An arginine on a surface strand is the landmark of this site on 8-oxo-dGTP diphosphatase from Corynebacterium. Nearby lie prolines, cysteines and loops bearing aspartates. The binder is an 89-residue miniprotein that meets this surface mainly with its third helix. All structures and binding effects described here come from computation, not experiment.

Target sequence: MYDVCVAYLLAQSGDVECVLLGEKRRGLGSGKVVAPGGKLEPGESPRDAVVREVREETGIDLADVALEQVAVIEYRFPTKAEWNQRSFVFRAQGIDAEPSDTTELAARWCPTDDVPYGRMWSDAQSWVPAVLSGETGIHRAITFGPDLSTVSDNTIVSEGDGGNAE

Starting binder sequence: MSEEEIERKAEEKAKELAKEYGASQYKLKQVIRKLLKRALKQKNLEGGLKSLKVRIEWQVWIKLNLRDDSDEIAEKILKFIIKVYKEAQ

Here is the predicted structure of the unmutated complex.
Amino acid sequence: MYDVCVAYLLAQSGDVECVLLGEKRRGLGSGKVVAPGGKLEPGESPRDAVVREVREETGIDLADVALEQVAVIEYRFPTKAEWNQRSFVFRAQGIDAEPSDTTELAARWCPTDDVPYGRMWSDAQSWVPAVLSGETGIHRAITFGPDLSTVSDNTIVSEGDGGNAE
Amino acid sequence: MSEEEIERKAEEKAKELAKEYGASQYKLKQVIRKLLKRALKQKNLEGGLKSLKVRIEWQVWIKLNLRDDSDEIAEKILKFIIKVYKEAQ
């Protein structure tokens, strides 16, 4: 199992709030609409990884931006366990920059009420709206079926409920 | 403006742009119809022009499969929507 990061970057365009999304051009999930992110390097914190990945994929510099870790998503692929991963999800507001296209991602500002969930990973609609609305402390365990596309289980992970019913 | 008139105006513009850019008339019609309906609900379009522009750019880009000329197409759609809006006032 490996660790990944992802950033939901928010900007205001007139009276509409937008999130930065793009078409993933290479690797796992190529052709899907995703937020920028990627694998953590050995010894790298999730925050440092998301700053590096956003800069590499979009050209946007988050070094001095207030980033909040708002979710952890644990992904399991029982029929392809090498894809098992833990995603550290960040949110940032007030972004005032335009993305550049890269070989990894073609990103654009997307109105938050027009997110194309049908072009994203099938689990996204179950938790991304909560991230966009400002929720924190989101922890889910999501299992994909043998087609590697259909969610077979989606569970809220509650640390307070884990071993104690009292 | 009636649903039928919106449909007709969207089809006519979609046909024009599809011919000019070699783009899907069906997808262009879907985008223009949706955006026309949204714009015509506004009491004052000028206060929402930035919002309308980003919505058009996103819809054109995503619906036309990330085409290089999508910003140019979006600009023409924006001008058309403003024109229709003003005529309906």

Each design edits the parent sequence, meaning the best so far, and is compared with it. Edited positions always belong to the binder.

## Design 1: Arg55 and Leu66

Arginine 55, on helix 3, lies against the target's Pro111 and forms a salt bridge with its Asp113. Leucine 66, in the following loop, touches the target's Glu23. Both change to phenylalanine. Predicted affinity falls sharply. No reliable binding arrangement emerges, so new contacts cannot be assigned, although phenylalanine could not keep the salt bridge.

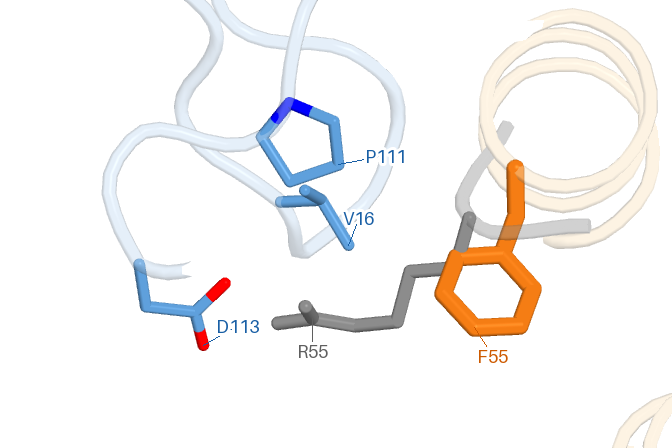
Arginine 55 to phenylalanine beside the target's Val16, Pro111 and Asp113, with the old side chain gray, the new one orange and target residues blue. Throughout, dashed lines are the polar contacts of just the one model drawn; the text counts only contacts that most of the models share.

## Design 2: Ser51 and Gln59

Two helix 3 edits take serine 51 to histidine and glutamine 59 to tyrosine. The serine hydrogen-bonds to the target's Asp15 and to its backbone at Ser13 and Asp15, while the glutamine bonds to its Asp114. The design comes out far behind in the prediction. Its placement is again uncertain; bulky rings may fit poorly at these polar contacts.

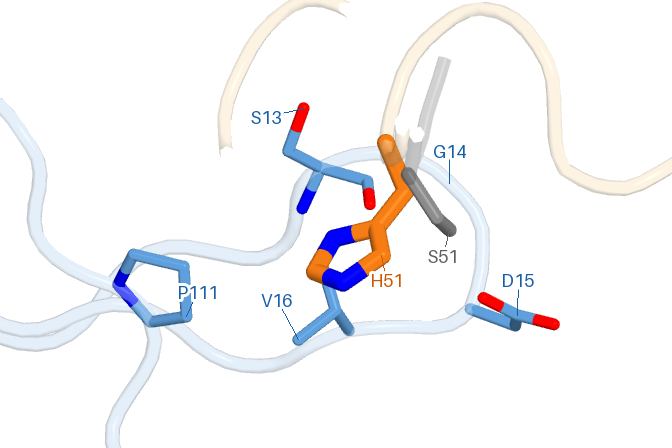
Serine 51 to histidine, overlaid on the parent's pose, with the target's Ser13, Gly14, Asp15, Val16 and Pro111.

## Design 3: Arg55 and Leu66

Arginine 55 to alanine accompanies leucine 66 to isoleucine, altering the partners of the target's Asp113 and Glu23. The predicted effect is strongly negative. Ala55 loses the salt bridge and only grazes Pro111, while Ile66 has no lasting contact. Either loss could contribute.

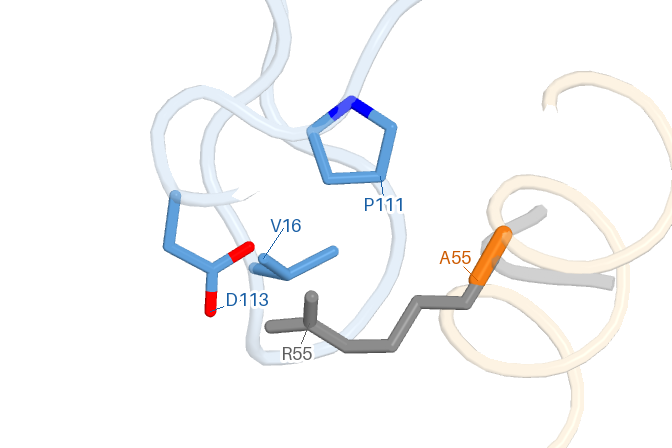
Arginine 55 to alanine, with the target's Val16, Pro111 and Asp113.

## Design 4: Trp61 and Asp68

The edits are tryptophan 61 to phenylalanine, where helix 3 meets the target's Gly22 and Arg108, and aspartate 68 to glutamate, at a loop position without steady contact. Predicted affinity rises, and this becomes the parent sequence. Phe61 rests on Ala106 and Arg108, while Glu68 stays free. The smaller ring may fit the strand better, but the two edits are not tested separately.

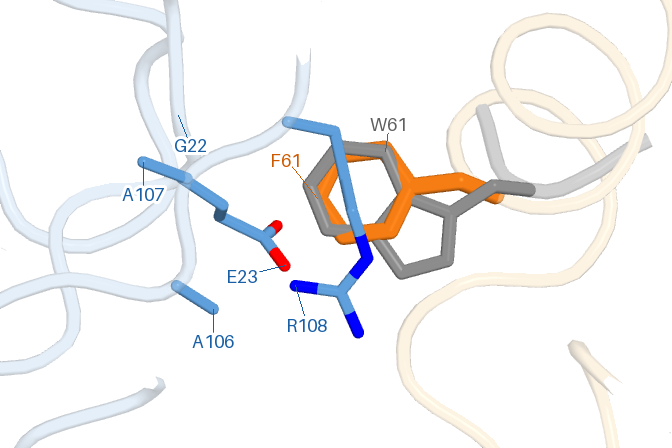
Tryptophan 61 to phenylalanine, with the target's Gly22, Glu23, Ala106, Ala107 and Arg108.

## Design 5: Phe61 and Leu66

Phenylalanine 61 to methionine is paired with leucine 66 to isoleucine. Both old residues touch the target's Ala106, the phenylalanine also meeting Arg108 and the leucine Glu23. The pair is computed to be highly unfavorable. Met61 keeps only Arg108, Ile66 disengages, and the binder's Ser51 loses its bonds to the target backbone. A flexible chain may be a poor substitute for a flat ring, though isoleucine could share the blame.

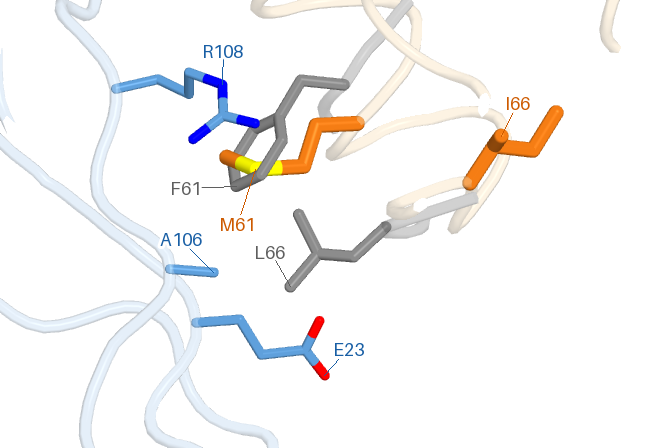
Phenylalanine 61 to methionine and leucine 66 to isoleucine, with the target's Glu23, Ala106 and Arg108.

## Design 6: Arg55 and Asp71

Arginine 55 to alanine returns, now with aspartate 71 to arginine on helix 4. The old arginine pairs with the target's Asp113, and the aspartate just brushes its Arg108. This design comes out behind in the prediction. Ala55 makes no steady contact, and Arg71 lies against Arg108. Losing an attraction while bringing positive charges together plausibly explains the decline.

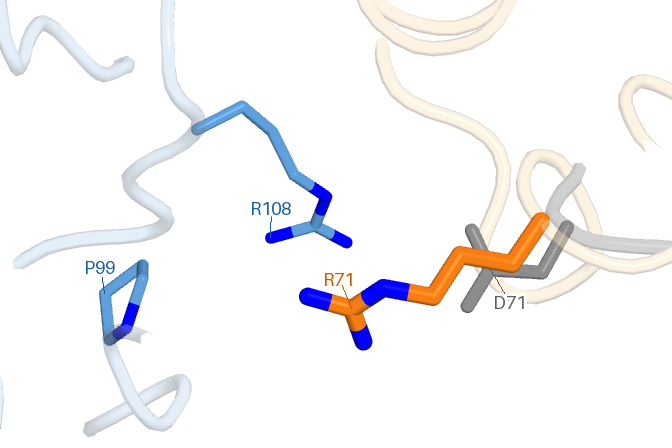
Aspartate 71 to arginine, with the target's Pro99 and Arg108.

## Design 7: Glu46 and Lys50

On helix 3, glutamate 46 to histidine replaces a negative charge near the target's Asp15, and lysine 50 to tyrosine replaces a residue skimming its Ser13 and Gly14. Predicted affinity falls. His46 has no steady partner and Tyr50 only skims the same residues, so the contacts leave the result unexplained.

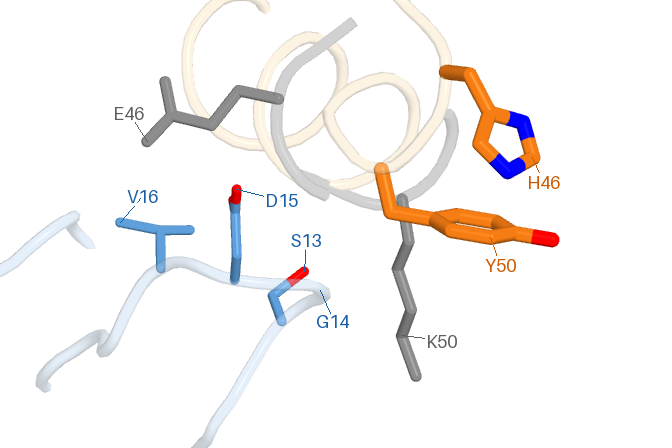
Lysine 50 to tyrosine and glutamate 46 to histidine, with the target's Ser13, Gly14, Asp15 and Val16.

## Design 8: Leu66

Leucine 66 to phenylalanine now appears alone, replacing a side chain that touches the target's Glu23 and Ala106. The predicted effect is positive, and the edit is carried forward. Phe66 makes no persistent target contact, so the interface offers no explanation. The result does direct suspicion in design 1 toward the edit at position 55.

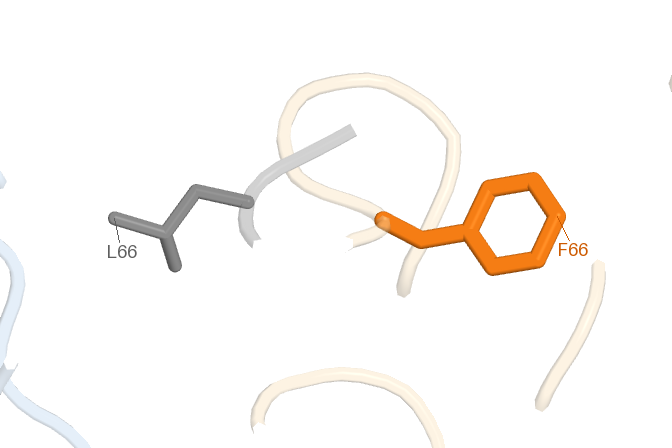
Leucine 66 to phenylalanine, with the old binder overlaid on the new pose and no target residue near enough to draw.

## Design 9: Arg55 and Trp58

Arginine 55 to glutamate reverses the charge facing the target's Asp113. Tryptophan 58 to phenylalanine shrinks a helix 3 ring that covers the target's Arg108, Cys110, Pro111, Asp114 and Pro116 and hydrogen-bonds to the Asp114 backbone. Predicted affinity falls steeply. Glu55 sits near the like-charged Asp114, and Phe58 gains Trp109 but loses Pro111 and Asp114. Repulsion and the smaller ring may both cost, despite a new salt bridge from the binder's Arg38 to Asp114.

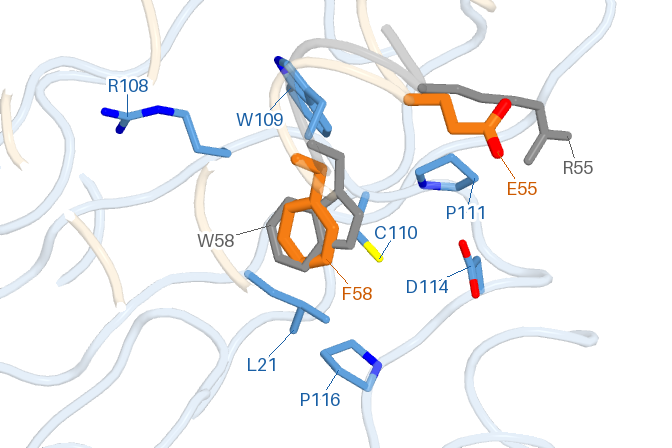
Tryptophan 58 to phenylalanine and arginine 55 to glutamate, with the target's Leu21, Arg108, Trp109, Cys110, Pro111, Asp114 and Pro116.

## Design 10: Glu3 and Val54

Glutamate 3 to lysine alters helix 1, which has no steady target contact at this position. Valine 54 to leucine lengthens a helix 3 residue resting on the target's Ser13 and Cys18. The combination is computed to be unfavorable. Lys3 remains unengaged, Leu54 trades Ser13 for Pro111, and the binder's Ser51 loses its bonds to the target backbone. The longer side chain may nudge the helix out of place.

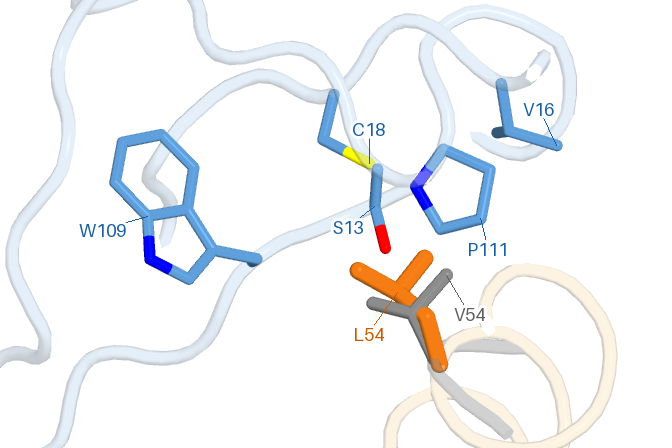
Valine 54 to leucine, with the target's Ser13, Val16, Cys18, Trp109 and Pro111.

## Design 11: Ser70

Serine 70 to valine changes a helix 4 residue that scarcely reaches the target's Arg108. Predicted affinity is essentially unchanged, and the parent sequence stays. Val70 does settle against Arg108, but this added contact apparently contributes little.

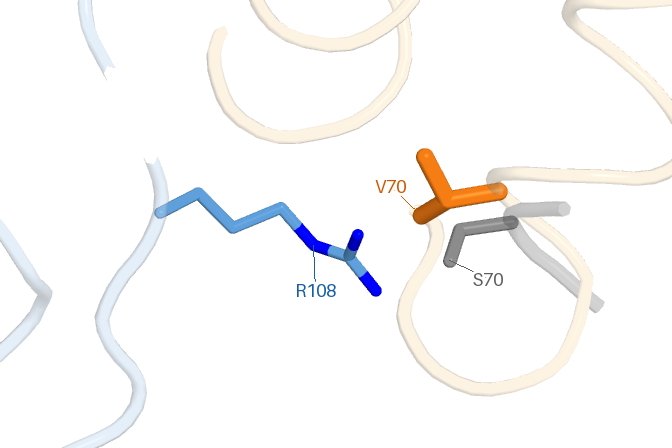
Serine 70 to valine, with the target's Arg108.

## Design 12: Lys34 and Lys50

Lysine 34 to tryptophan replaces helix 2's salt bridge partner for the target's Asp114. Lysine 50 to arginine changes a residue now lying against its Ser13 and Gly14. The predicted effect is neutral, and neither edit is kept. Trp34 has no steady contact and Arg50 touches only lightly, suggesting that this salt bridge is dispensable.

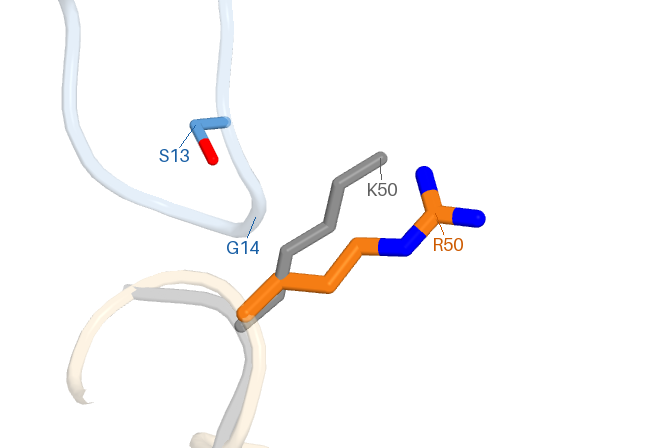
Lysine 50 to arginine, with the target's Ser13 and Gly14.

## Design 13: Arg55

Arginine 55 to methionine, made alone, keeps a long side chain but removes the charge at the target's Pro111 and Asp113. The design comes out far behind in the prediction. Met55 merely grazes Val16 and Pro111, and the binder's Ser51 again loses its bonds to the target backbone. Arginine's combination of reach and charge probably anchors this part of the helix, consistent with every earlier replacement.

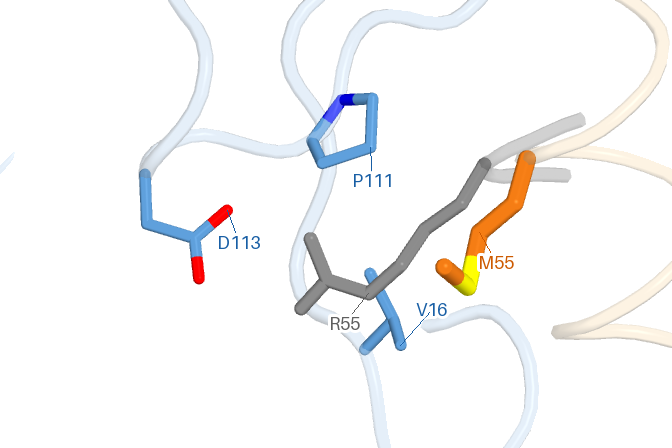
Arginine 55 to methionine, with the target's Val16, Pro111 and Asp113.

## Design 14: Ile62 and Phe66

Isoleucine 62 to phenylalanine alters a helix 3 residue whose backbone hydrogen-bonds to the target's Arg119. Phenylalanine 66 to tyrosine adds a hydroxyl to the unengaged loop ring. Predicted affinity rises, and both edits enter the parent sequence. Phe62 lies on Pro116 and Arg119, and Tyr66 on Glu23 and Val33. Rings pack well against proline and arginine, and the new contacts seem to outweigh the binder's Trp58 losing its hold on Asp114.

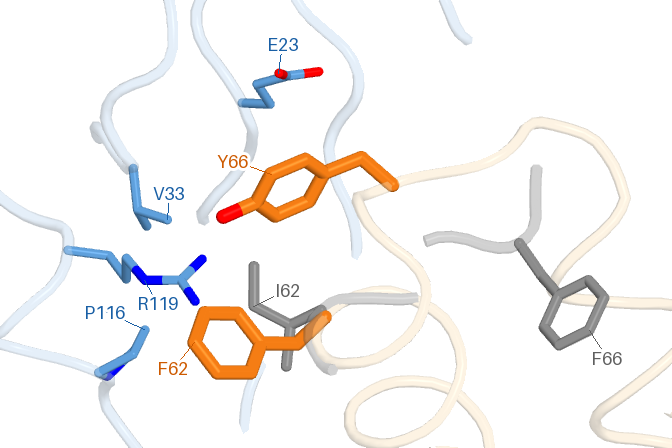
Isoleucine 62 to phenylalanine and phenylalanine 66 to tyrosine, with the target's Glu23, Val33, Pro116 and Arg119.

## Design 15: Lys50

Lysine 50 to arginine is tried alone, at a residue that now forms a backbone hydrogen bond with the target's Ser13. The design comes out level in the prediction and is not kept. Arg50 preserves both the bond and the charge, which probably explains the tolerance.

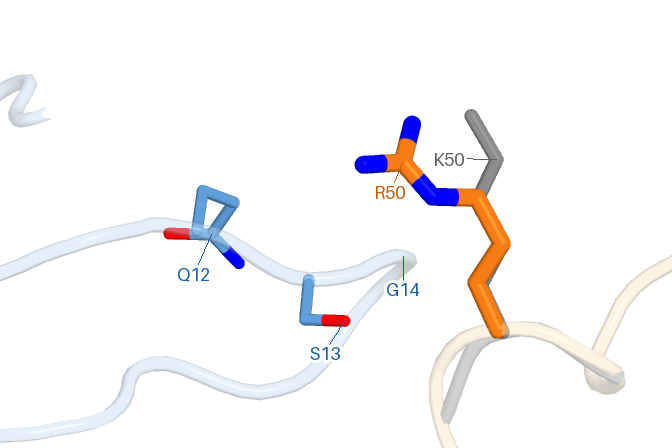
Lysine 50 to arginine, with the target's Gln12, Ser13 and Gly14.

## Design 16: Phe62

Phenylalanine 62 to threonine puts a small polar residue in place of the ring on the target's Pro116 and Arg119. The edit is computed to be unfavorable. Thr62 holds neither partner, although the binder's Tyr66 now reaches Arg119. This supports the idea that a large nonpolar side chain suits position 62.

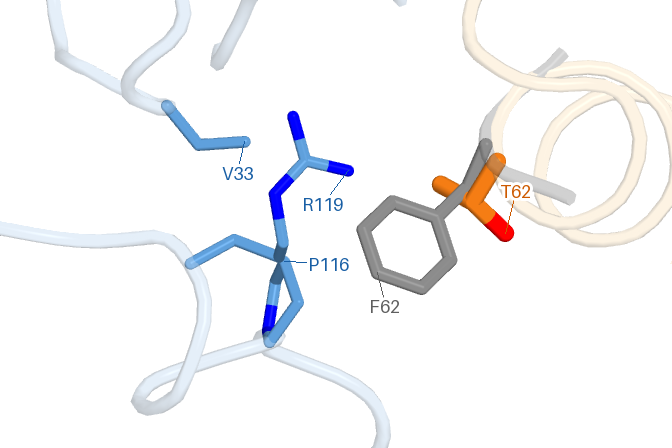
Phenylalanine 62 to threonine, with the target's Val33, Pro116 and Arg119.

## Design 17: Asp71

Aspartate 71 to asparagine neutralizes a residue that now forms a salt bridge with the target's Arg108. Predicted affinity holds about steady, and the parent sequence stays. Asn71 hardly reaches Arg108, so the bridge seems to add little, perhaps because water competes for both charges.

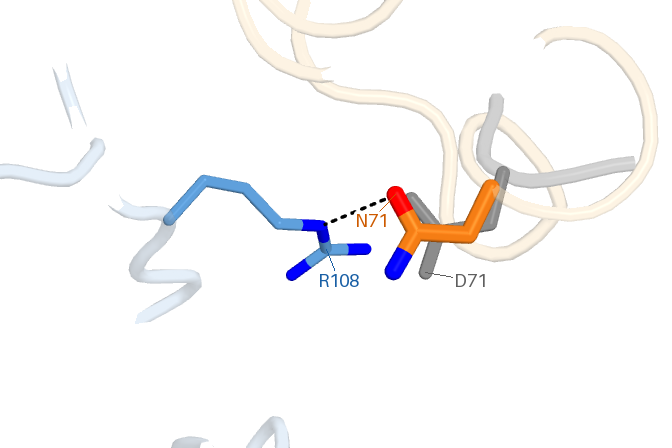
Aspartate 71 to asparagine, with the target's Arg108.

## What the predictions favor

Design 14 is the best overall, far ahead of the start in predicted affinity and with a confidently modelled interface. It carries tryptophan 61 to phenylalanine, isoleucine 62 to phenylalanine, leucine 66 to tyrosine and aspartate 68 to glutamate.

Final binder sequence: MSEEEIERKAEEKAKELAKEYGASQYKLKQVIRKLLKRALKQKNLEGGLKSLKVRIEWQVFFKLNYREDSDEIAEKILKFIIKVYKEAQ

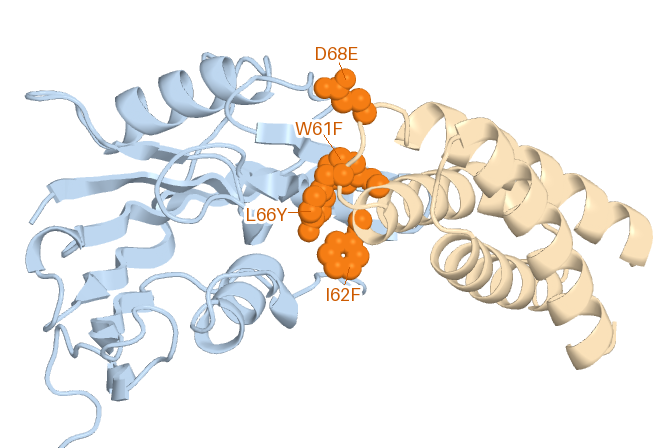
The final complex, with the target pale blue, the binder pale orange and side chains that differ from the start as orange spheres.

The predictions favor a helix with arginine at position 55, pairing with the target's Asp113, followed by a run of aromatic side chains. The binder's Trp58 covers the target's Cys110 and Pro111, Phe61 its Ala106 and Arg108, and Phe62 its Pro116 and Arg119, while the loop's Tyr66 reaches its Glu23 and Val33. Compact Ser51 and Val54 fit beside the target's Ser13, and Gln59 supplies a hydrogen bond to its Asp114. Single edits directly support Arg55, Phe62 and a ring at position 66; the other preferences rest on paired edits.

The salt bridges from binder positions 34 and 71 appear optional, and position 50 accepts lysine or arginine. Above all, the predictions argue against replacing Arg55. More tentatively, they discourage enlarging positions 51, 54 and 59, shrinking Trp58, giving up the ring at position 61, placing isoleucine at position 66, and setting like charges against the target's Arg108 or its aspartate loop.